The target is an SH3 domain-containing protein from Roseibium, possibly a single domain of it.

Target sequence: MIWSFSKRFGVGIGMAAIAALPLHAQLLTVPVMEHATEDWDTCGQGQVYGLKSDGDGFLAVRTGPGSQFDKIDEVYNNDKVFLFDQHGDWFGVLYGVQEIDCGPINGSKPAVRPGAKAGWVHRDWVRVIAG

Starting nanobody, numbered sequentially along the chain: DVQLVESGGGVVQPGGSLRLSCVASGYDLYFLPFGWYRQAPGKEREKVAHISLNGSTNYADSAKGRFTISRDESKNTVYLQMNSLRPEDTAAYYCRAYNFLRGESYWGQGTLVTVSS

Predicted starting complex, target first:
């Protein structure tokens, strides 16, 4: 059994073998996928923006690409998100860290990075940072 | 529904220069990584240059020091400046964009470059 303890505001669940560090505590209904490619970037950098002070003041992070999926977290103006996936008007992102390796991978798989959380956010409140 | 259109090919003498352009249209694309590829008659298509989302560039050994990839975000256009051209640079040149958010590639139809003495 792998024991998982989220130290960054979540709870992890482990399987089968005892290990020191956890998987992401919040299971997604739709995983955020990292798409395989030869030598291209697998992610891009985005920034949350445009949330109005007279609204909710946050961007919901959800378990899947749609408002019908459960909200599991919140992000705010100027928060950094890393864009890996897209379904319709929703970005699949990793977040909660300052840097992520976007290097190429073998085979498409769920996106996982140390210390990062994953979820789905509406694209209207995220701008892509070109570098 | 996504189109990449190359232009700027032509016939030049050895040592000459050309600038290729690749214009993206027909979609609401974000700023994507781009590459240039080429295929000479009877040869496999090969990568020439790549520009990442963050602006980092990579070149095939045959292109280093002679070719420069760049982009103009305001025009949704990627360029390949080719200097010191050689007969072995003769090929059809293709632009490629990669949509990492969906795992999809888009290819142009190509522009012909002929370097002849």
């Amino acid at each position: 059994m792998i024991w998982s303890f989220s130290k960054r505001f979540g709870v992890g669940i482990g399987m089968a073998a005892i290990a020191a560090l956890p998987l992401h505590a919040q299971l997604l209904t739709v995983p955020v996928m990292e798409h395989a490619t030869e030598d291209w970037d697998t992610c891009g950098q985005g920034q949350v923006y445009g949330l109005k002070s007279d609204g909710d003041g946050f961007l919901a992070v959800r378990t899947g690409p749609g408002s019908q999926f459960d909200k599991i977290d919140e992000v705010y103006n100027n928060d950094k998100v890393f864009l890996f996936d897209q379904h319709g008007d929703w970005f699949g992102v990793l977040y909660g860290v300052q840097e992520i390796d976007c290097g190429p991978i073998n085979g498409s798989k769920p996106a996982v990075r140390p210390g990062a959380k994953a979820g789905w956010v509406h694209r209207d409140w995220v701008r892509v940072i070109a570098g | 529904d996504v189109q990449l259109v190359e232009s700027g090919g032509g016939v030049v003498q050895p040592g000459g220069s050309l600038r290729l352009s690749c214009v993206a249209s027909g979609y609401d694309l974000y700023f994507l990584p781009f590459g240039w590829y080429r295929q000479a008659p009877g040869k496999e298509r090969e990568k020439v240059a790549h520009i990442s989302l963050n602006g980092s560039t990579n070149y095939a050994d045959s292109a280093k020091g002679r070719f420069t990839i760049s982009r103009d975000e305001s025009k949704n256009t990627v360029y390949l400046q080719m200097n010191s051209l050689r007969p072995e640079d003769t090929a059809a040149y293709y632009c490629r964009a990669y949509n990492f958010l969906r795992g999809e590639s888009y290819w142009g139809q190509g522009t012909l470059v002929t370097v002849s003495s």

All structures and outcomes described here are computed predictions, and none has been measured experimentally.

## Mutant 1: F31H+G103L

F31H+G103L gives a large predicted loss of affinity. In the starting design, CDR1 residue F31 rests against target A130, and G103 in CDR3 grazes target H35. The mutant cannot be placed reliably on the target, so its contacts are unknown. Either the more polar ring or the bulk replacing glycine could be responsible, and the starting design remains the baseline.

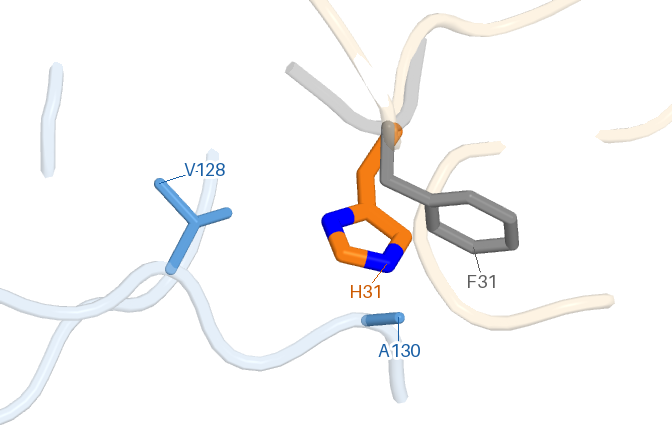
F31H near target V128 and A130, with the mutant laid onto the earlier pose; the old side chain is gray, the new one orange and target residues blue. Dashes in these pictures mark polar contacts in a single prediction; only those that persist from model to model count as bonds in the text.

## Mutant 2: P33N+L53I

With P33N+L53I, predicted affinity is higher. In CDR1, N33 keeps the proline's contact with target W40 and adds a hydrogen bond to the target's D41 backbone. In CDR2, L53 lies against target G44, whereas I53 only brushes C43. Binder F34, H50 and N54 also gain hydrogen bonds to the target's D39–D41 loop. A better polar fit there may explain the result, though neither mutation can be credited alone. This mutant becomes the baseline.

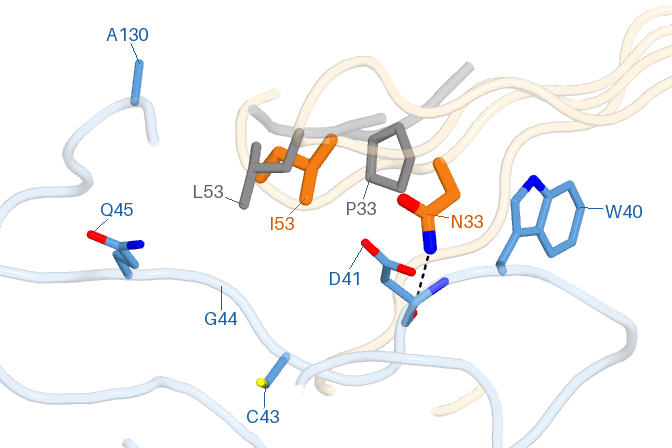
P33N and L53I with target W40, D41, C43 and G44.

## Mutant 3: Y27R+N54I

Predicted affinity falls with Y27R+N54I. Neither side chain at CDR1 position 27 makes a lasting target contact. I54 meets target G131 but cannot reproduce the hydrogen bond from N54 to target D41, and the bond from binder N33 to D41 also disappears. Those losses may contribute, although the new charge at position 27 could matter too. Both mutations are dropped.

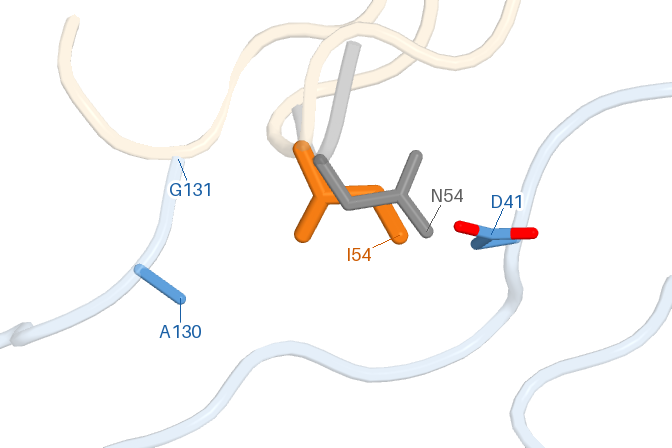
N54I with target D41, A130 and G131.

## Mutant 4: G103A

G103A is predicted to be harmless, with no clear benefit. The added methyl group turns a glancing contact with target H35 into a closer one. This CDR3 position evidently has room for a small side chain, but the baseline keeps glycine.

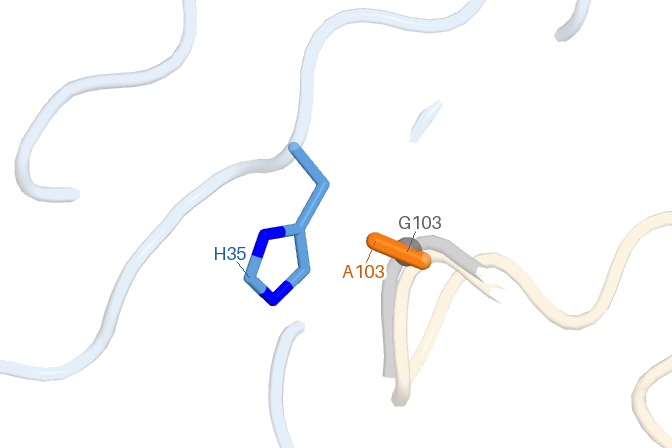
G103A beside target H35.

## Mutant 5: S52N

S52N leaves predicted affinity about the same. In CDR2, S52 sits against target D41 and hydrogen-bonds to its backbone, while N52 only skims W40 and D41. Binder N54 also loses its bond to D41, and binder F100 regains a contact with target L83. The bonds to D41 appear dispensable, or their loss is offset. The baseline is unchanged.

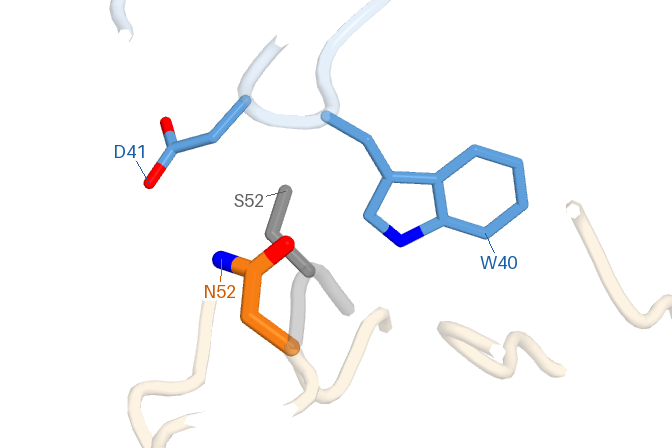
S52N with target W40 and D41.

## Mutant 6: L101F

L101F is predicted to be very harmful. L101 in CDR3 nestles among target L83, F84, D85, Q86 and F91, and its backbone hydrogen-bonds to H35 and Q86. Phenylalanine keeps the same neighbours and the bond to H35, but loses the backbone pairing with Q86. The larger, rigid ring probably displaces the main chain from a site that suits leucine. L101 is retained.

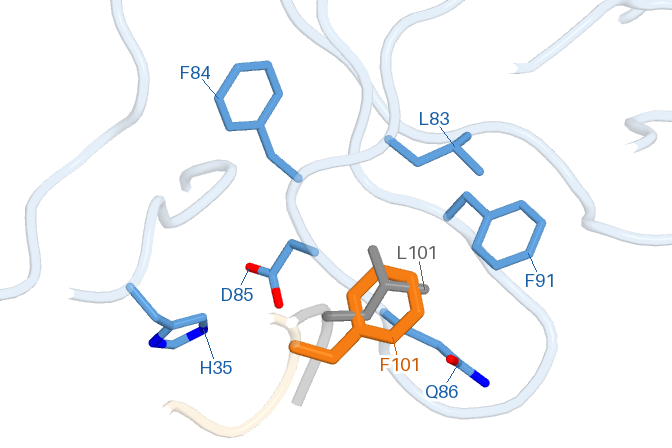
L101F with target H35, L83, F84, D85, Q86 and F91.

## Mutant 7: F31L

F31L brings a predicted gain. In the baseline, F31 contacts target F91 and V128; leucine keeps V128. Binder Y30 gains a hydrogen bond to target R123, and binder N54 and F100 meet target A130 and L83, respectively. The smaller hydrophobic side chain may let CDR1 settle more comfortably. Hydrogen bonds from binder N33, F34 and N54 to target W40 and D41 vanish, suggesting that they are not essential. This is the new baseline.

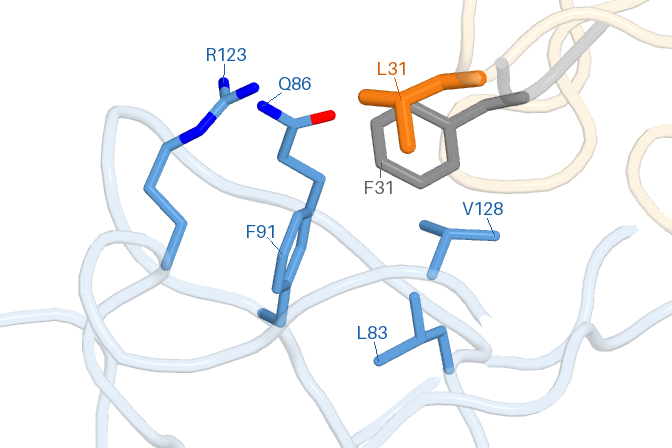
F31L with target F91, R123 and V128.

## Mutant 8: S52I+N54S

Predicted affinity rises with S52I+N54S. S52 has no persistent target contact in the current baseline, and I52 lightly touches target W40 and G131. S54 keeps the asparagine's contact with target A130 but gives up G131. Framework residue Y37 gains a hydrogen bond to target D39, while binder Y98 loses one to the A36 backbone. CDR2 may fit the target's C-terminal end better, but these modest shifts do not single out a cause. Both mutations enter the baseline.

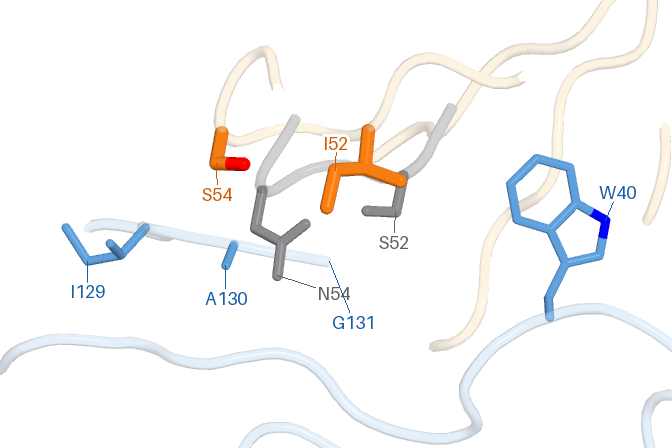
S52I and N54S with target W40, A130 and G131.

## Mutant 9: R102V

Predicted affinity is essentially unchanged by R102V. Arginine and valine at this CDR3 position both make only marginal contact with target H35 and Q86. Neither the charge nor the long side chain seems to contribute much, and the baseline keeps R102.

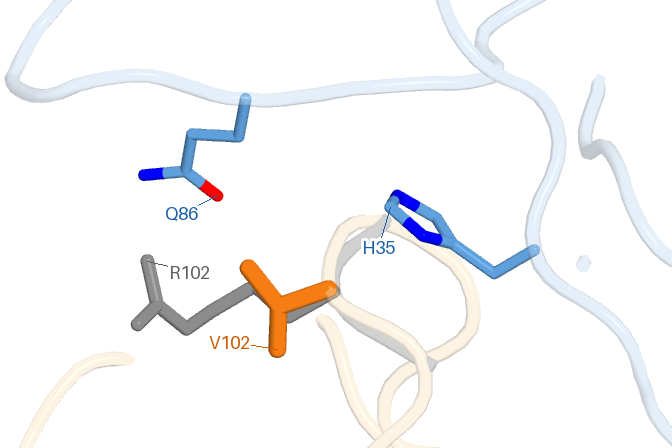
R102V near target H35 and Q86.

## Mutant 10: F100S

With F100S, predicted affinity decreases sharply. The ring of F100 in CDR3 covers target T42, C43, G44, L83 and G131, whereas serine makes only faint contacts. Binder I53 and S54 also lose their hold on the target's C-terminal end. The ring probably both buries this surface and helps seat CDR2 beside it. The mutation is discarded.

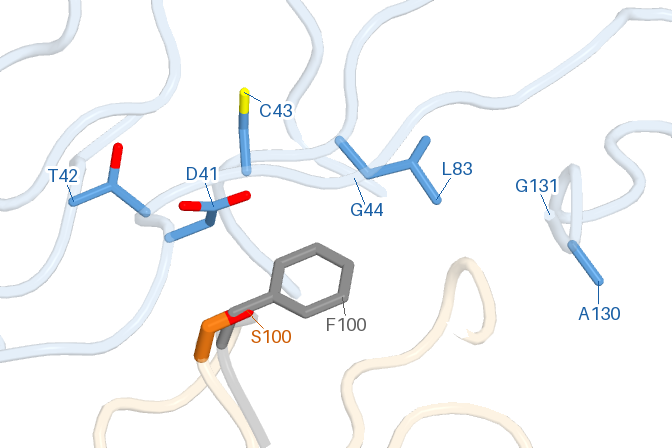
F100S with target T42, C43, G44, L83 and G131.

## Mutant 11: F100S+R102L

F100S+R102L produces a large predicted loss. Of the target residues covered by F100, serine retains only T42, and binder I53 separates from target V128, A130 and G131. L102 lies closer to target Q86 than arginine does, but fails to compensate. Since F100S alone has a similar outcome, the missing ring is the likely cause. The baseline stands.

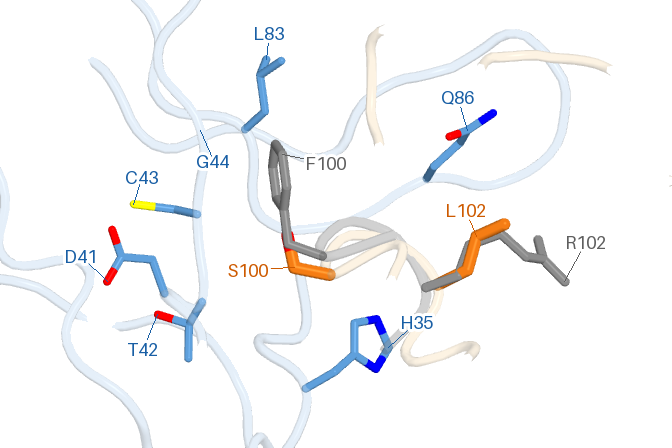
F100S and R102L with target H35, T42, G44, L83 and Q86.

## Mutant 12: L31Y+R96L

For L31Y+R96L, predicted affinity is lower. L31 now rests on target F91; tyrosine also reaches V128 and R123, hydrogen-bonding to R123 while binder Y30 loses its own bond there. In CDR3, L96 stays against target W40 but cannot form the salt bridge that R96 makes with target D39. The lost charge pair and the return of a large ring at position 31 are both plausible costs. Neither mutation is kept.

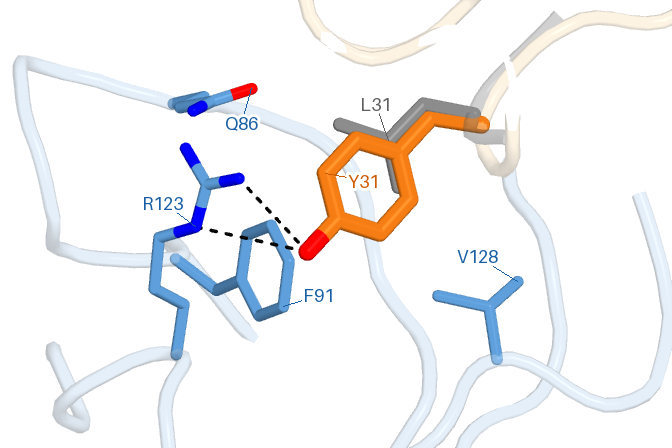
L31Y with target F91, R123 and V128.

## Mutant 13: Y30R+F100Y

Predicted affinity falls steeply with Y30R+F100Y. In CDR1, R30 gives up the tyrosine's hydrogen bond to target R123 and only grazes V128. Y100 keeps most of the phenylalanine's contacts and hydrogen-bonds to the target's G44 backbone, but loses G131. Binder I53 and S54 also withdraw from the target's C-terminal end. Repulsion near R123 or crowding by the new hydroxyl could be at fault, and the baseline keeps Y30 and F100.

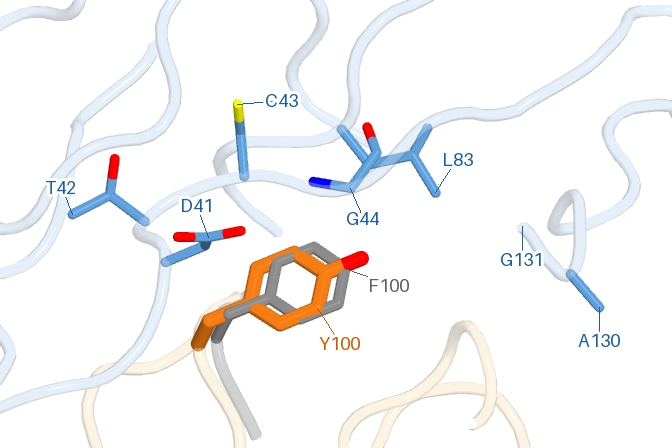
F100Y with target T42, C43, G44, L83 and G131.

## Mutant 14: F34V

F34V is predicted to be strongly harmful. Both residues make only slight contact with target W40, so direct contacts do not explain the outcome. Elsewhere, binder I53 loses target A130 and G131, and binder F100 loses G131. This CDR1 position usually faces a nanobody's core, so shrinking it may disturb the support for the binding loops. F34 stays.

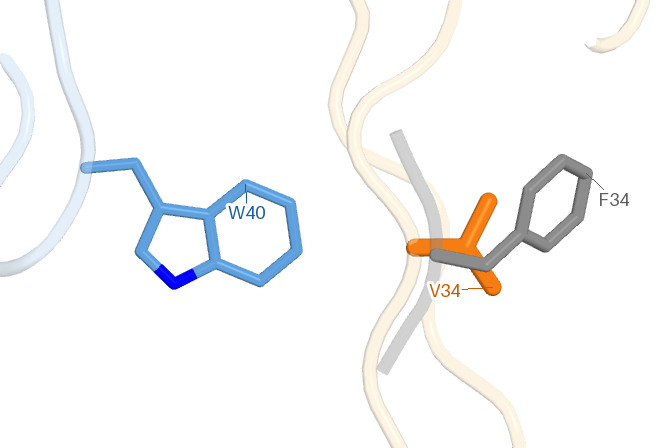
F34V near target W40.

## Mutant 15: Y30I+L101Y

Y30I+L101Y leads to far lower predicted affinity. No dependable binding arrangement emerges, leaving the new contacts unknown. Isoleucine cannot supply the hydrogen bond from Y30 to target R123, and tyrosine brings a ring to the L101 site beside target L83 and F91. The result with L101F makes that ring a likely culprit, though Y30I may contribute. The baseline is retained.

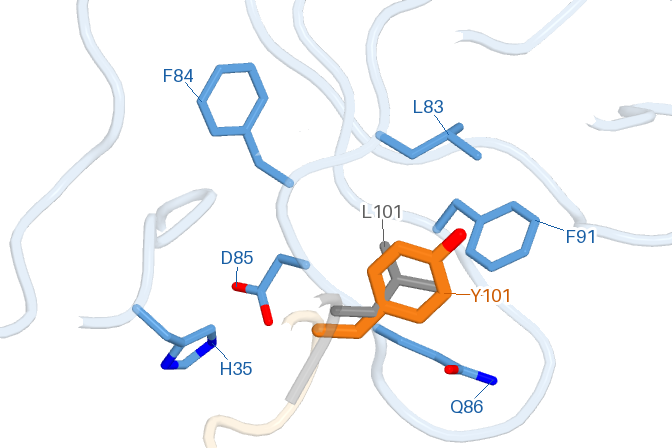
L101Y with target H35, L83, F84, D85, Q86 and F91.

## Mutant 16: L31Y+R96Q

Predicted affinity decreases with L31Y+R96Q. Y31 adds target V128 to the leucine's contact with F91, but binder Y30 again loses its bond to target R123. Q96 lies against target W40 and hydrogen-bonds to it, without replacing the salt bridge to D39. Both mutants at position 96 remove that bridge and both carry L31Y, so the effects cannot be separated. These mutations are dropped.

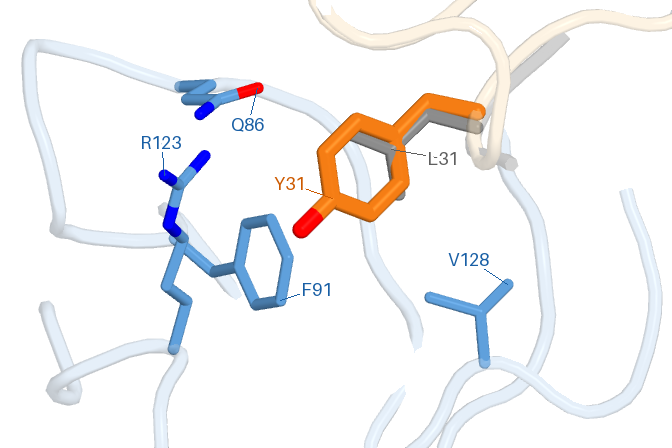
L31Y with target F91, R123 and V128.

## What the predictions favor

The best design is mutant 8, which carries F31L+P33N+S52I+L53I+N54S. Its predicted affinity is much higher than that of the starting design, and its interface is modelled with confidence.

Final sequence: DVQLVESGGGVVQPGGSLRLSCVASGYDLYLLNFGWYRQAPGKEREKVAHIIISGSTNYADSAKGRFTISRDESKNTVYLQMNSLRPEDTAAYYCRAYNFLRGESYWGQGTLVTVSS

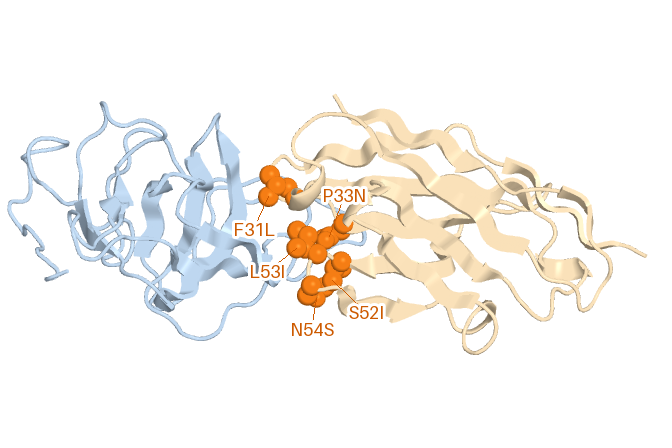
The final complex, with the target pale blue, the binder pale orange and side chains that differ from the start shown as orange spheres.

The predictions favor two hydrophobic anchors in CDR3. Phenylalanine at binder position 100 covers target T42–G44 and L83. Leucine at 101 fits among target L83–Q86 and F91, with backbone hydrogen bonds to H35 and Q86. Binder F34 appears to provide indirect support.

Around these anchors, leucine is preferred to phenylalanine at binder position 31, beside target F91. Binder I53 and S54 meet the target's V128–G131 end, and binder N33, H50, R96 and Y98 surround target W40. The best design also pairs target D39 with binder R96 and Y37, and target R123 with binder D28 and Y30, although no mutant isolates these polar interactions. Binder positions 102 and 103 tolerate valine and alanine, respectively.

The clearest changes to avoid are an aromatic ring at 101, serine at 100 and valine at 34. Extra hydrogen bonds are no guarantee of a predicted gain, and this target appears to reward well-fitted hydrophobic side chains more consistently.